The target is a DUF4410 domain-containing protein from unclassified Hydrogenophaga.

Target sequence: MAVATLLLAAGCATETAPASMPAPKSGAISDITVRVEPTRLAPQAQGLPRVAKVEVSDIRQRVHSERTTIGGVSMGRIVIEPDELEIVRALVQAKADAALARLRPRSVPTIYVGVREFGVLTPATVLYWDVTAKVDLVLRVGGQDRVAAGAKTERTYWWPSEELVQGVTDEALRQVAAQAEKALAELLSGG

Starting minibinder: MVEILKKLVELDKEERREFIKDMWRIIKEREGLEMSEEEFVKKALESFDKHYDEILEFVKRQQ

Computed backbone of the complex, before any changes:
């Protein structure tokens, strides 16, 4: 009963104290950072020479990540470090280098990567957030394309934390890494 | 969700605990949550306490 009527809230409690004066930087306390180490996503490439030729294109429709609540109200930005395109470049480079070391083709073709989606959002209802990471890549070698995509949603009934955002991002990237590995094995074995 | 957060900030410790129990009952009914009341309340209060400054700043910006 009490919680169900909250949306019709009587608004009886109106006490507001001034917050501490702003911390530095608008949104600084509300922004979070997700850190990605692409080498951890491709351990098989450790110690291998960097021979793959990778070209990354950004074809995303949406280019920022943020925490939101109901109605799309922003709770702050999600800063992904390093830059999303650098993460993709490093990941695909590493996976391609590992594939080339195994397959040893006569020539090393250029691998084109289109980044169609890379972001984290937190769609919300009145009761929860769905913390959602999505990464979607198109890999092209010669005239052939393969998709490498990953997604993770984690529902939370409490404040969507940096740890939760980090976790869904890591999982989406792990899925992309696995699919990129498979895609590159297929794309590069034709050579 | 903004209104829930505003309420949580307004409530004292005992009232906040009772409010979260009411949330658990609704969520269990609507979503089939398998988490016990005790675990839900503990985690929700831990999250609120850990993120209090951030929640407070957000709530103040919505006013």

All structures and binding effects described here are computed predictions, not measurements.

The starting design is our first template, the design being edited. Its I27, in helix 2, rests against target L127 and Y157, while Q62, in helix 3, grazes target V73. Is it true that I27V+Q62M would leave predicted binding unaffected?

Prediction: No, binding would rise. V27 keeps Y157, and M62 settles against V73, plausibly because methionine suits that nonpolar side chain. Binder A44 also gains target W158. Neither edit can be credited alone, and both enter the template.

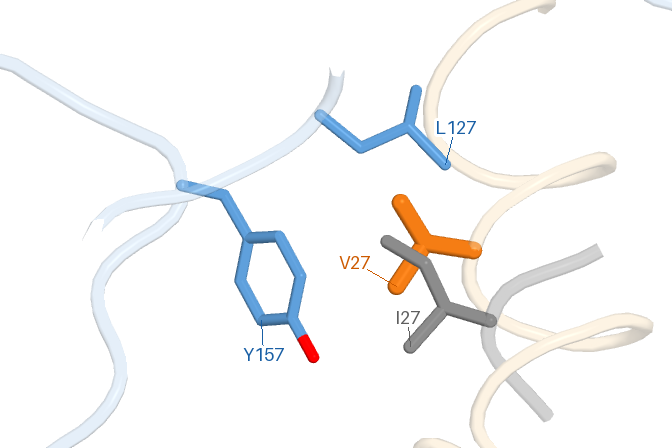
I27V beside target L127 and Y157, with the old side chain gray, the new one orange and target residues blue. These views use one predicted model apiece and draw its polar contacts as dashes; the discussion ignores those that don't recur across predictions.

Binder V9, in helix 1, has no lasting target contact, and V27 touches target Y157. Should V9H+V27I bind less or more avidly than the template?

Prediction: Far less avidly. I27 still touches Y157 and H9 finds no partner, but the binder shifts, and its M1 loses target V126, L127 and W129. Histidine may disturb the binder's own packing, though the edits are not separated.

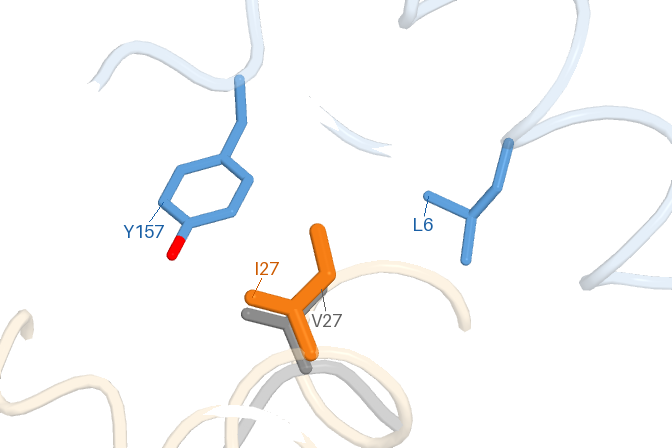
V27I near target L6 and Y157, with the old binder laid onto the new pose.

In helix 3, binder E54 forms a salt bridge with target R67, hydrogen-bonds to W159 and touches I29. Binder K60 only brushes target P24. What verdict would you give E54W+K60I?

Prediction: Strongly unfavourable; binding goes down. The candidate cannot be placed reliably on the target. One likely cause is that bulky, neutral tryptophan cannot replace glutamate's polar interactions.

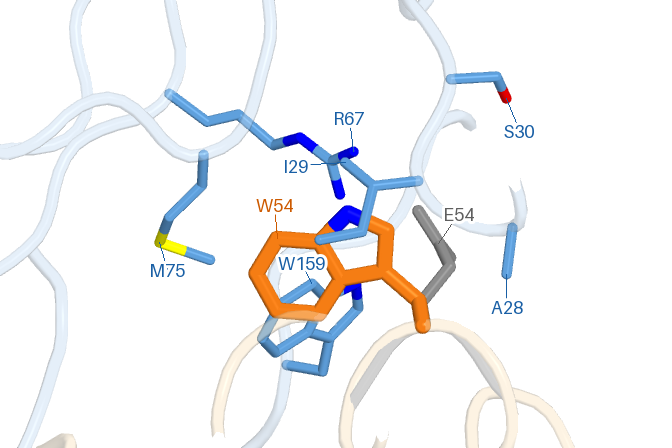
E54W overlaid on the template's pose, near target I29, R67 and W159.

Binder S47, in helix 3, lies against target W158. Does S47N favour modelled binding or disfavour it?

Prediction: It favours it. N47 keeps W158, adds contact with target W159 and hydrogen-bonds to that residue's backbone. The amide apparently reaches where serine falls short, outweighing binder E57's lost contacts with target G27 and A28. S47N joins the template.

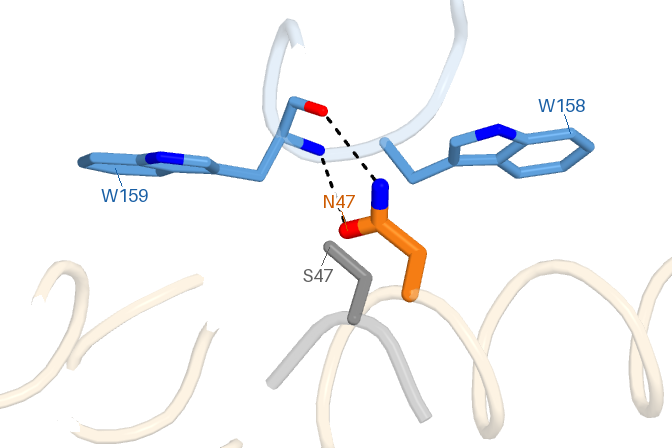
S47N with target W158 and W159.

Binder E3, in helix 1, skims target L6 and A10, while A44, in helix 3, sits against target W158. Does E3K+A44L reduce the expected affinity?

Prediction: Yes, affinity seems to decrease sharply. No dependable arrangement of the complex emerges. Leucine may be too large for the space beside W158, although the charge reversal could contribute.

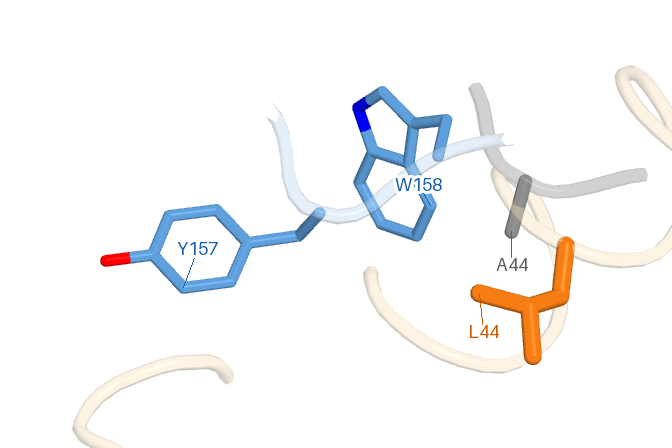
A44L with target Y157 and W158.

Binder F40, in helix 3, leans on target Y157 and W158, and A44 shares W158. Up, down or flat: where does F40N+A44Q send predicted binding?

Prediction: Down, a long way. The candidate has no clear placement. Two polar amides probably make a poor substitute for the nonpolar surface that met these aromatic rings.

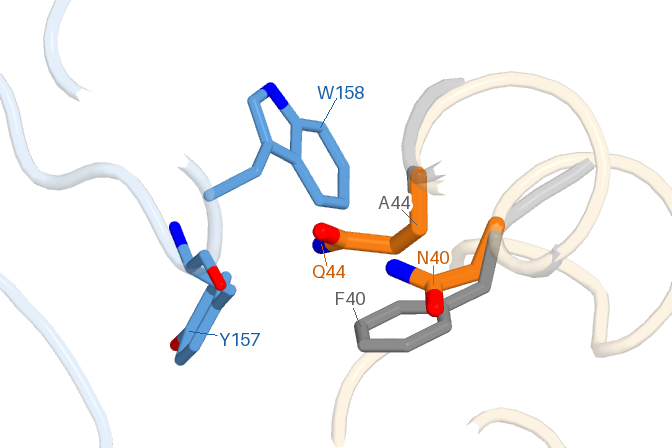
F40N+A44Q overlaid on the template's pose, beside target Y157 and W158.

Binder R30, in helix 2, contacts target L127, and K43, in helix 3, contacts target W158. Is it true that R30I+K43E would leave computed binding unaffected?

Prediction: No, binding would drop steeply. Both new residues keep those partners, though binder F58 loses target V73. The contacts do not explain so large a fall. Removing two positive charges while adding a negative one may matter.

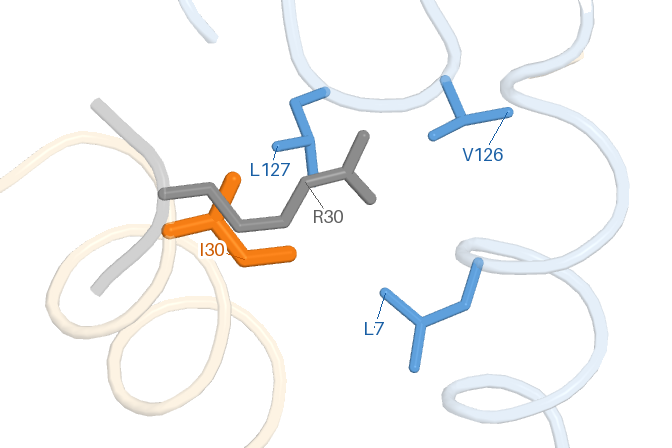
R30I near target L7, V126 and L127.

Along helix 3, binder K50 pairs with the charge of target E163, while E54 bonds to target R67 and W159. Would you expect K50P+E54Q to bind less or more avidly than the template?

Prediction: Much less avidly. Both salt bridges go and the binder shifts. Q54 still hydrogen-bonds to R67 and W159, whereas P50 has no stable partner. Proline, which tends to break helices, is the likelier culprit.

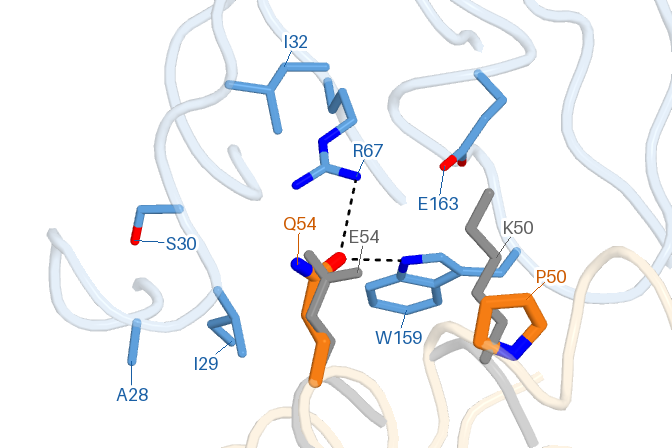
K50P+E54Q with target R67, W159 and E163.

Binder F58, in helix 3, nestles among target T69, V73, M75 and W159. What is your verdict on F58Y?

Prediction: Unfavourable; binding goes down. Y58 keeps T69 and W159 and gains target I29, but loses V73 and M75. In this template, the added hydroxyl seems to draw the ring off that nonpolar pair.

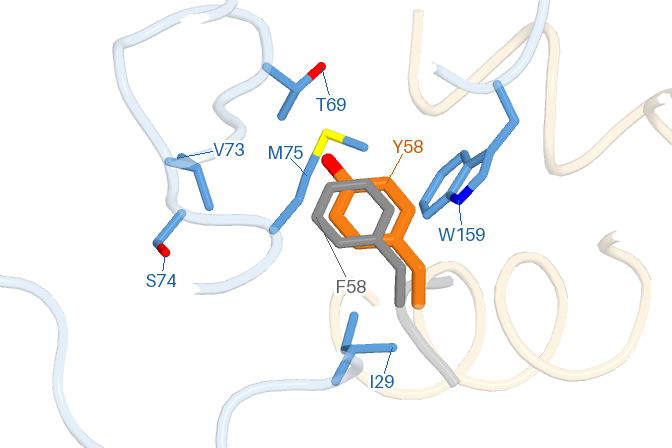
F58Y among target I29, T69, V73, M75 and W159.

Binder F19, in helix 2, touches target V3 and L6, while N47 contacts target W158 and bonds to the backbone of W159. Does F19M+N47K favour predicted binding or disfavour it?

Prediction: It disfavours it heavily. The binder moves, M19 holds no regular contact, and K47 retains only W158. Losing the backbone hydrogen bond is a plausible cause, alongside the loss of the phenylalanine contacts.

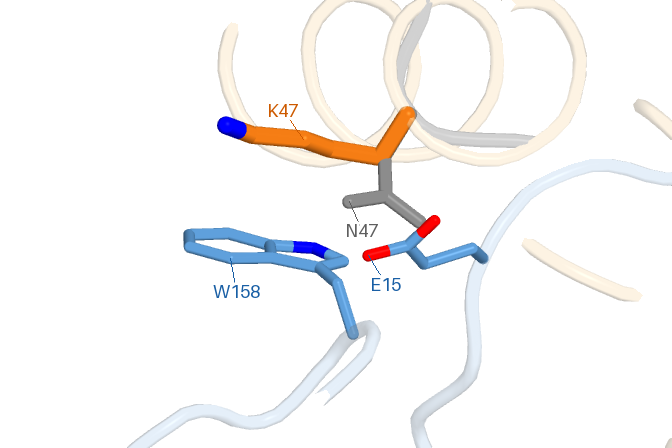
N47K near target E15 and W158, with the old binder laid onto the new pose.

Binder F40 meets target Y157 and W158, while R61, late in helix 3, lightly brushes target S30, S74 and M75. Does F40I+R61E reduce the modelled affinity?

Prediction: Yes, affinity seems to decrease greatly. No trustworthy complex is found. Isoleucine is still hydrophobic, so position 40 may need a flat ring, but R61E could also be responsible.

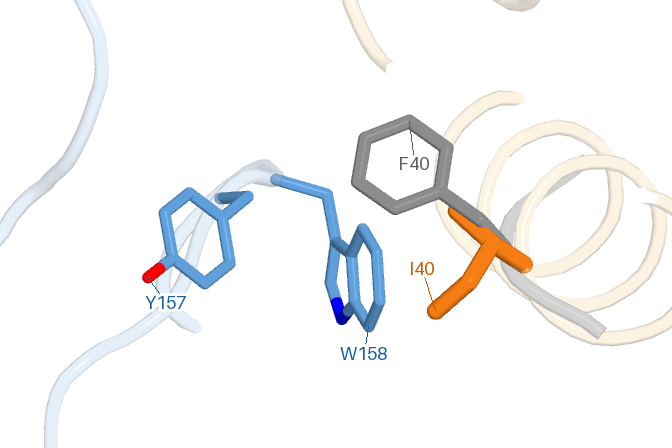
F40I overlaid on the template's pose, beside target Y157 and W158.

Binder E3 grazes target L6 and A10, and M23, in helix 2, rests on target V3. Up, down or flat: what does E3D+M23H do to computed binding?

Prediction: Flat. D3 has no persistent contact, and H23 just reaches target L127, which binder I26 loses. The old contacts near the target's N-terminus appear to contribute little. The template stays as it is.

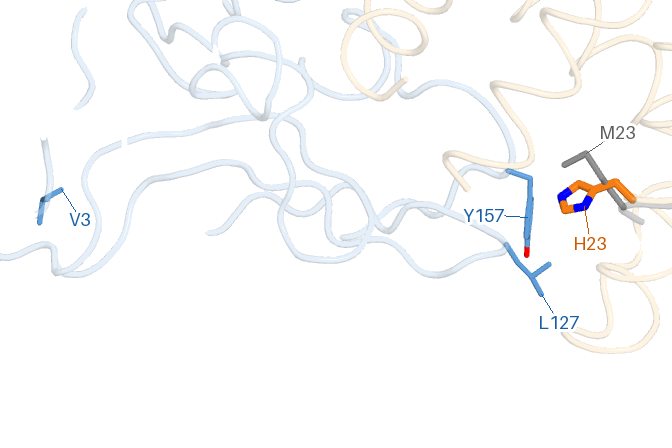
M23H near target V3, L127 and Y157.

Binder N47 and E54 both hydrogen-bond to target W159, and E54 also pairs with target R67. Is it true that N47Q+E54M would leave predicted binding unaffected?

Prediction: No, binding would drop a great deal. The candidate's position becomes uncertain. Glutamine's extra carbon may misplace the amide, and methionine lacks the polar group to engage R67, so either edit could account for it.

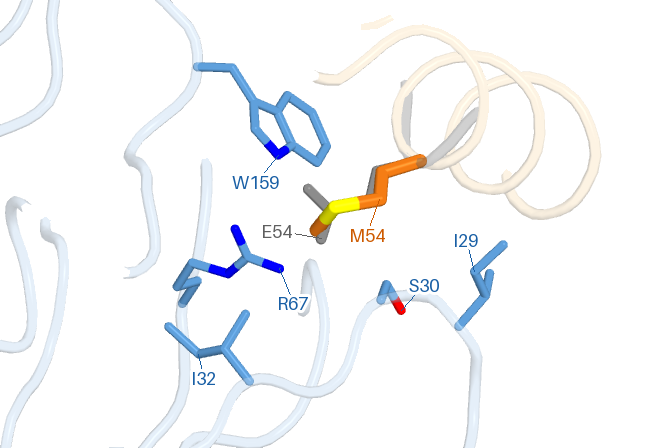
E54M overlaid on the template's pose, near target I29, R67 and W159.

Binder I4, in helix 1, touches target L7. Should I4T bind less or more avidly than the template?

Prediction: About equally avidly. T4 makes no lasting contact, which suggests that the contact with L7 is dispensable. The edit is not carried forward.

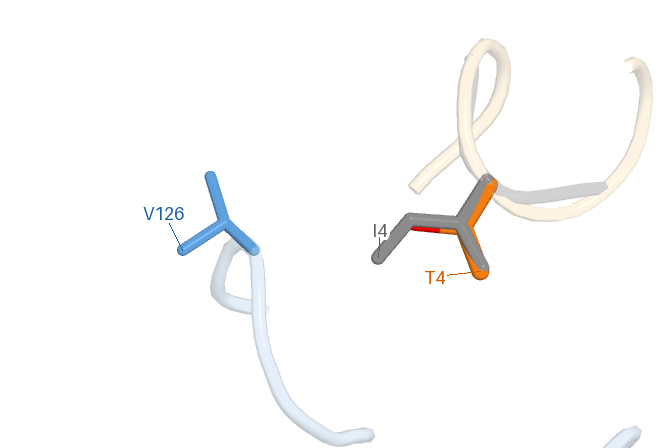
I4T near target V126, with the old binder laid onto the new pose.

At the binder's N-terminus, M1 lies against target L127, Y128 and W129, while N47 engages target W158 and W159. What verdict would you give M1F+N47F?

Prediction: Very unfavourable; binding goes down. No convincing bound arrangement appears. Phenylalanine cannot make asparagine's side-chain hydrogen bond, and either new ring may crowd its site.

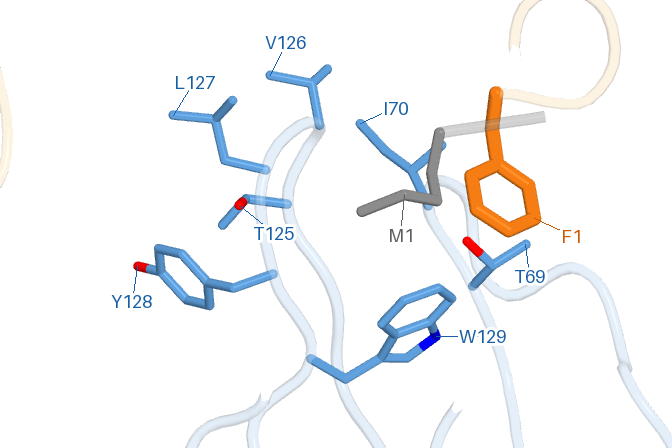
M1F overlaid on the template's pose, near target L127, Y128 and W129.

Binder H51, in helix 3, contacts target W159 and S161, a turn from E54 with its bonds to target R67 and W159. Does H51Y+E54Q favour modelled binding or disfavour it?

Prediction: It favours it. Y51 keeps histidine's partners and adds a hydrogen bond to the backbone of target E162. Q54 gives up the salt bridge but hydrogen-bonds to target R67, W159 and the backbone of I29, and touches S30. This wider polar network probably explains the gain, though neither edit is isolated. It also strengthens the case against proline in K50P+E54Q. H51Y+E54Q enters the template.

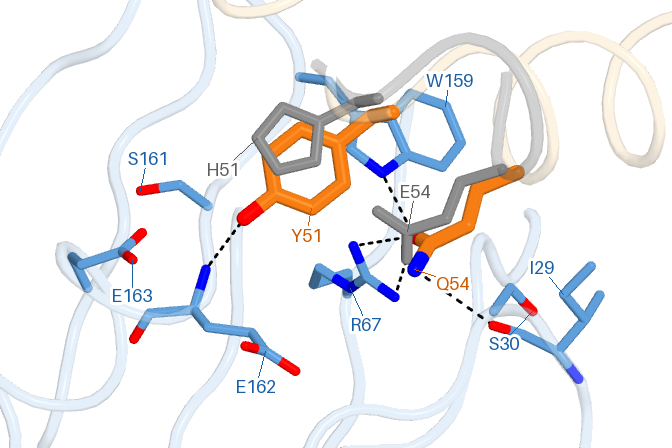
H51Y+E54Q with target I29, R67, W159, S161 and E162.

Binder I4 now only skims target V126, while F58 sits on target V73, M75 and W159. Does I4R+F58Y reduce the expected affinity?

Prediction: No, affinity seems steady. R4 hydrogen-bonds to the backbones of target L127 and Y157. Y58 again loses V73, but here keeps M75 as well as W159 and adds T69. Arginine may offset a cost of tyrosine, or this template may tolerate tyrosine better. Neither edit is kept.

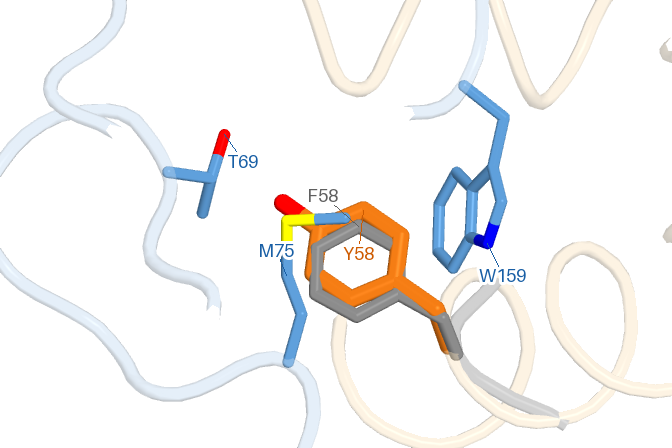
F58Y near target T69, M75 and W159, with the old binder laid onto the new pose.

The best design overall carries I27V+S47N+H51Y+E54Q+Q62M and is predicted to bind far better than the start, with a confidently modelled interface.

Final sequence: MVEILKKLVELDKEERREFIKDMWRIVKEREGLEMSEEEFVKKALENFDKYYDQILEFVKRMQ

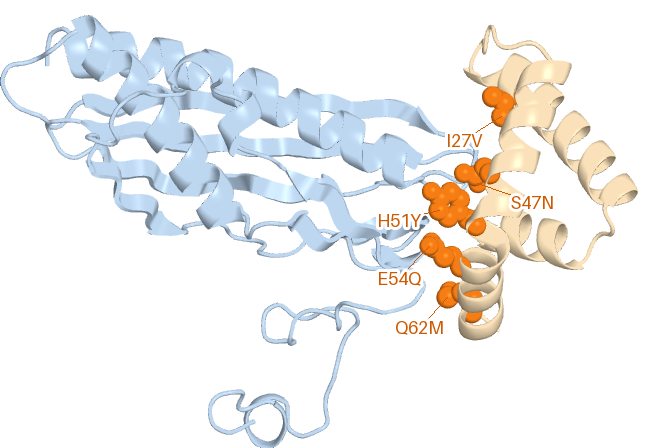
The whole final complex, with the target pale blue, the binder pale orange and the side chains that differ from the start as orange spheres.

What, then, does this target want? The predictions favour a binder whose helix 3 lies along the target's aromatic loop of Y157, W158 and W159. Binder V27, L33, M35, F40, K43 and a small A44 cover the first two rings, while L5, I55 and F58 meet W159. Nonpolar side chains at 58 and 62 reach target V73, and binder M1 rests on target V126, L127 and W129.

Around that core, the predictions favour well-placed polar groups. Asparagine at 47, bonding to the target backbone, is the only gain traced to a single edit. Tyrosine at 51 and glutamine at 54 help as a pair, and position 54 seems to need hydrogen bonding more than charge. Binder E31 and K50 supply salt bridges to target R155 and E163, while positions 3, 4 and 23 appear tolerant.

The predictions argue against proline within helix 3, losing the ring at 40, enlarging 44 or 47, hydrophobic residues at 54, and trading away the positive charges at 30 and 43, though all these warnings come from paired edits. At 58, they favour keeping phenylalanine over adding a hydroxyl.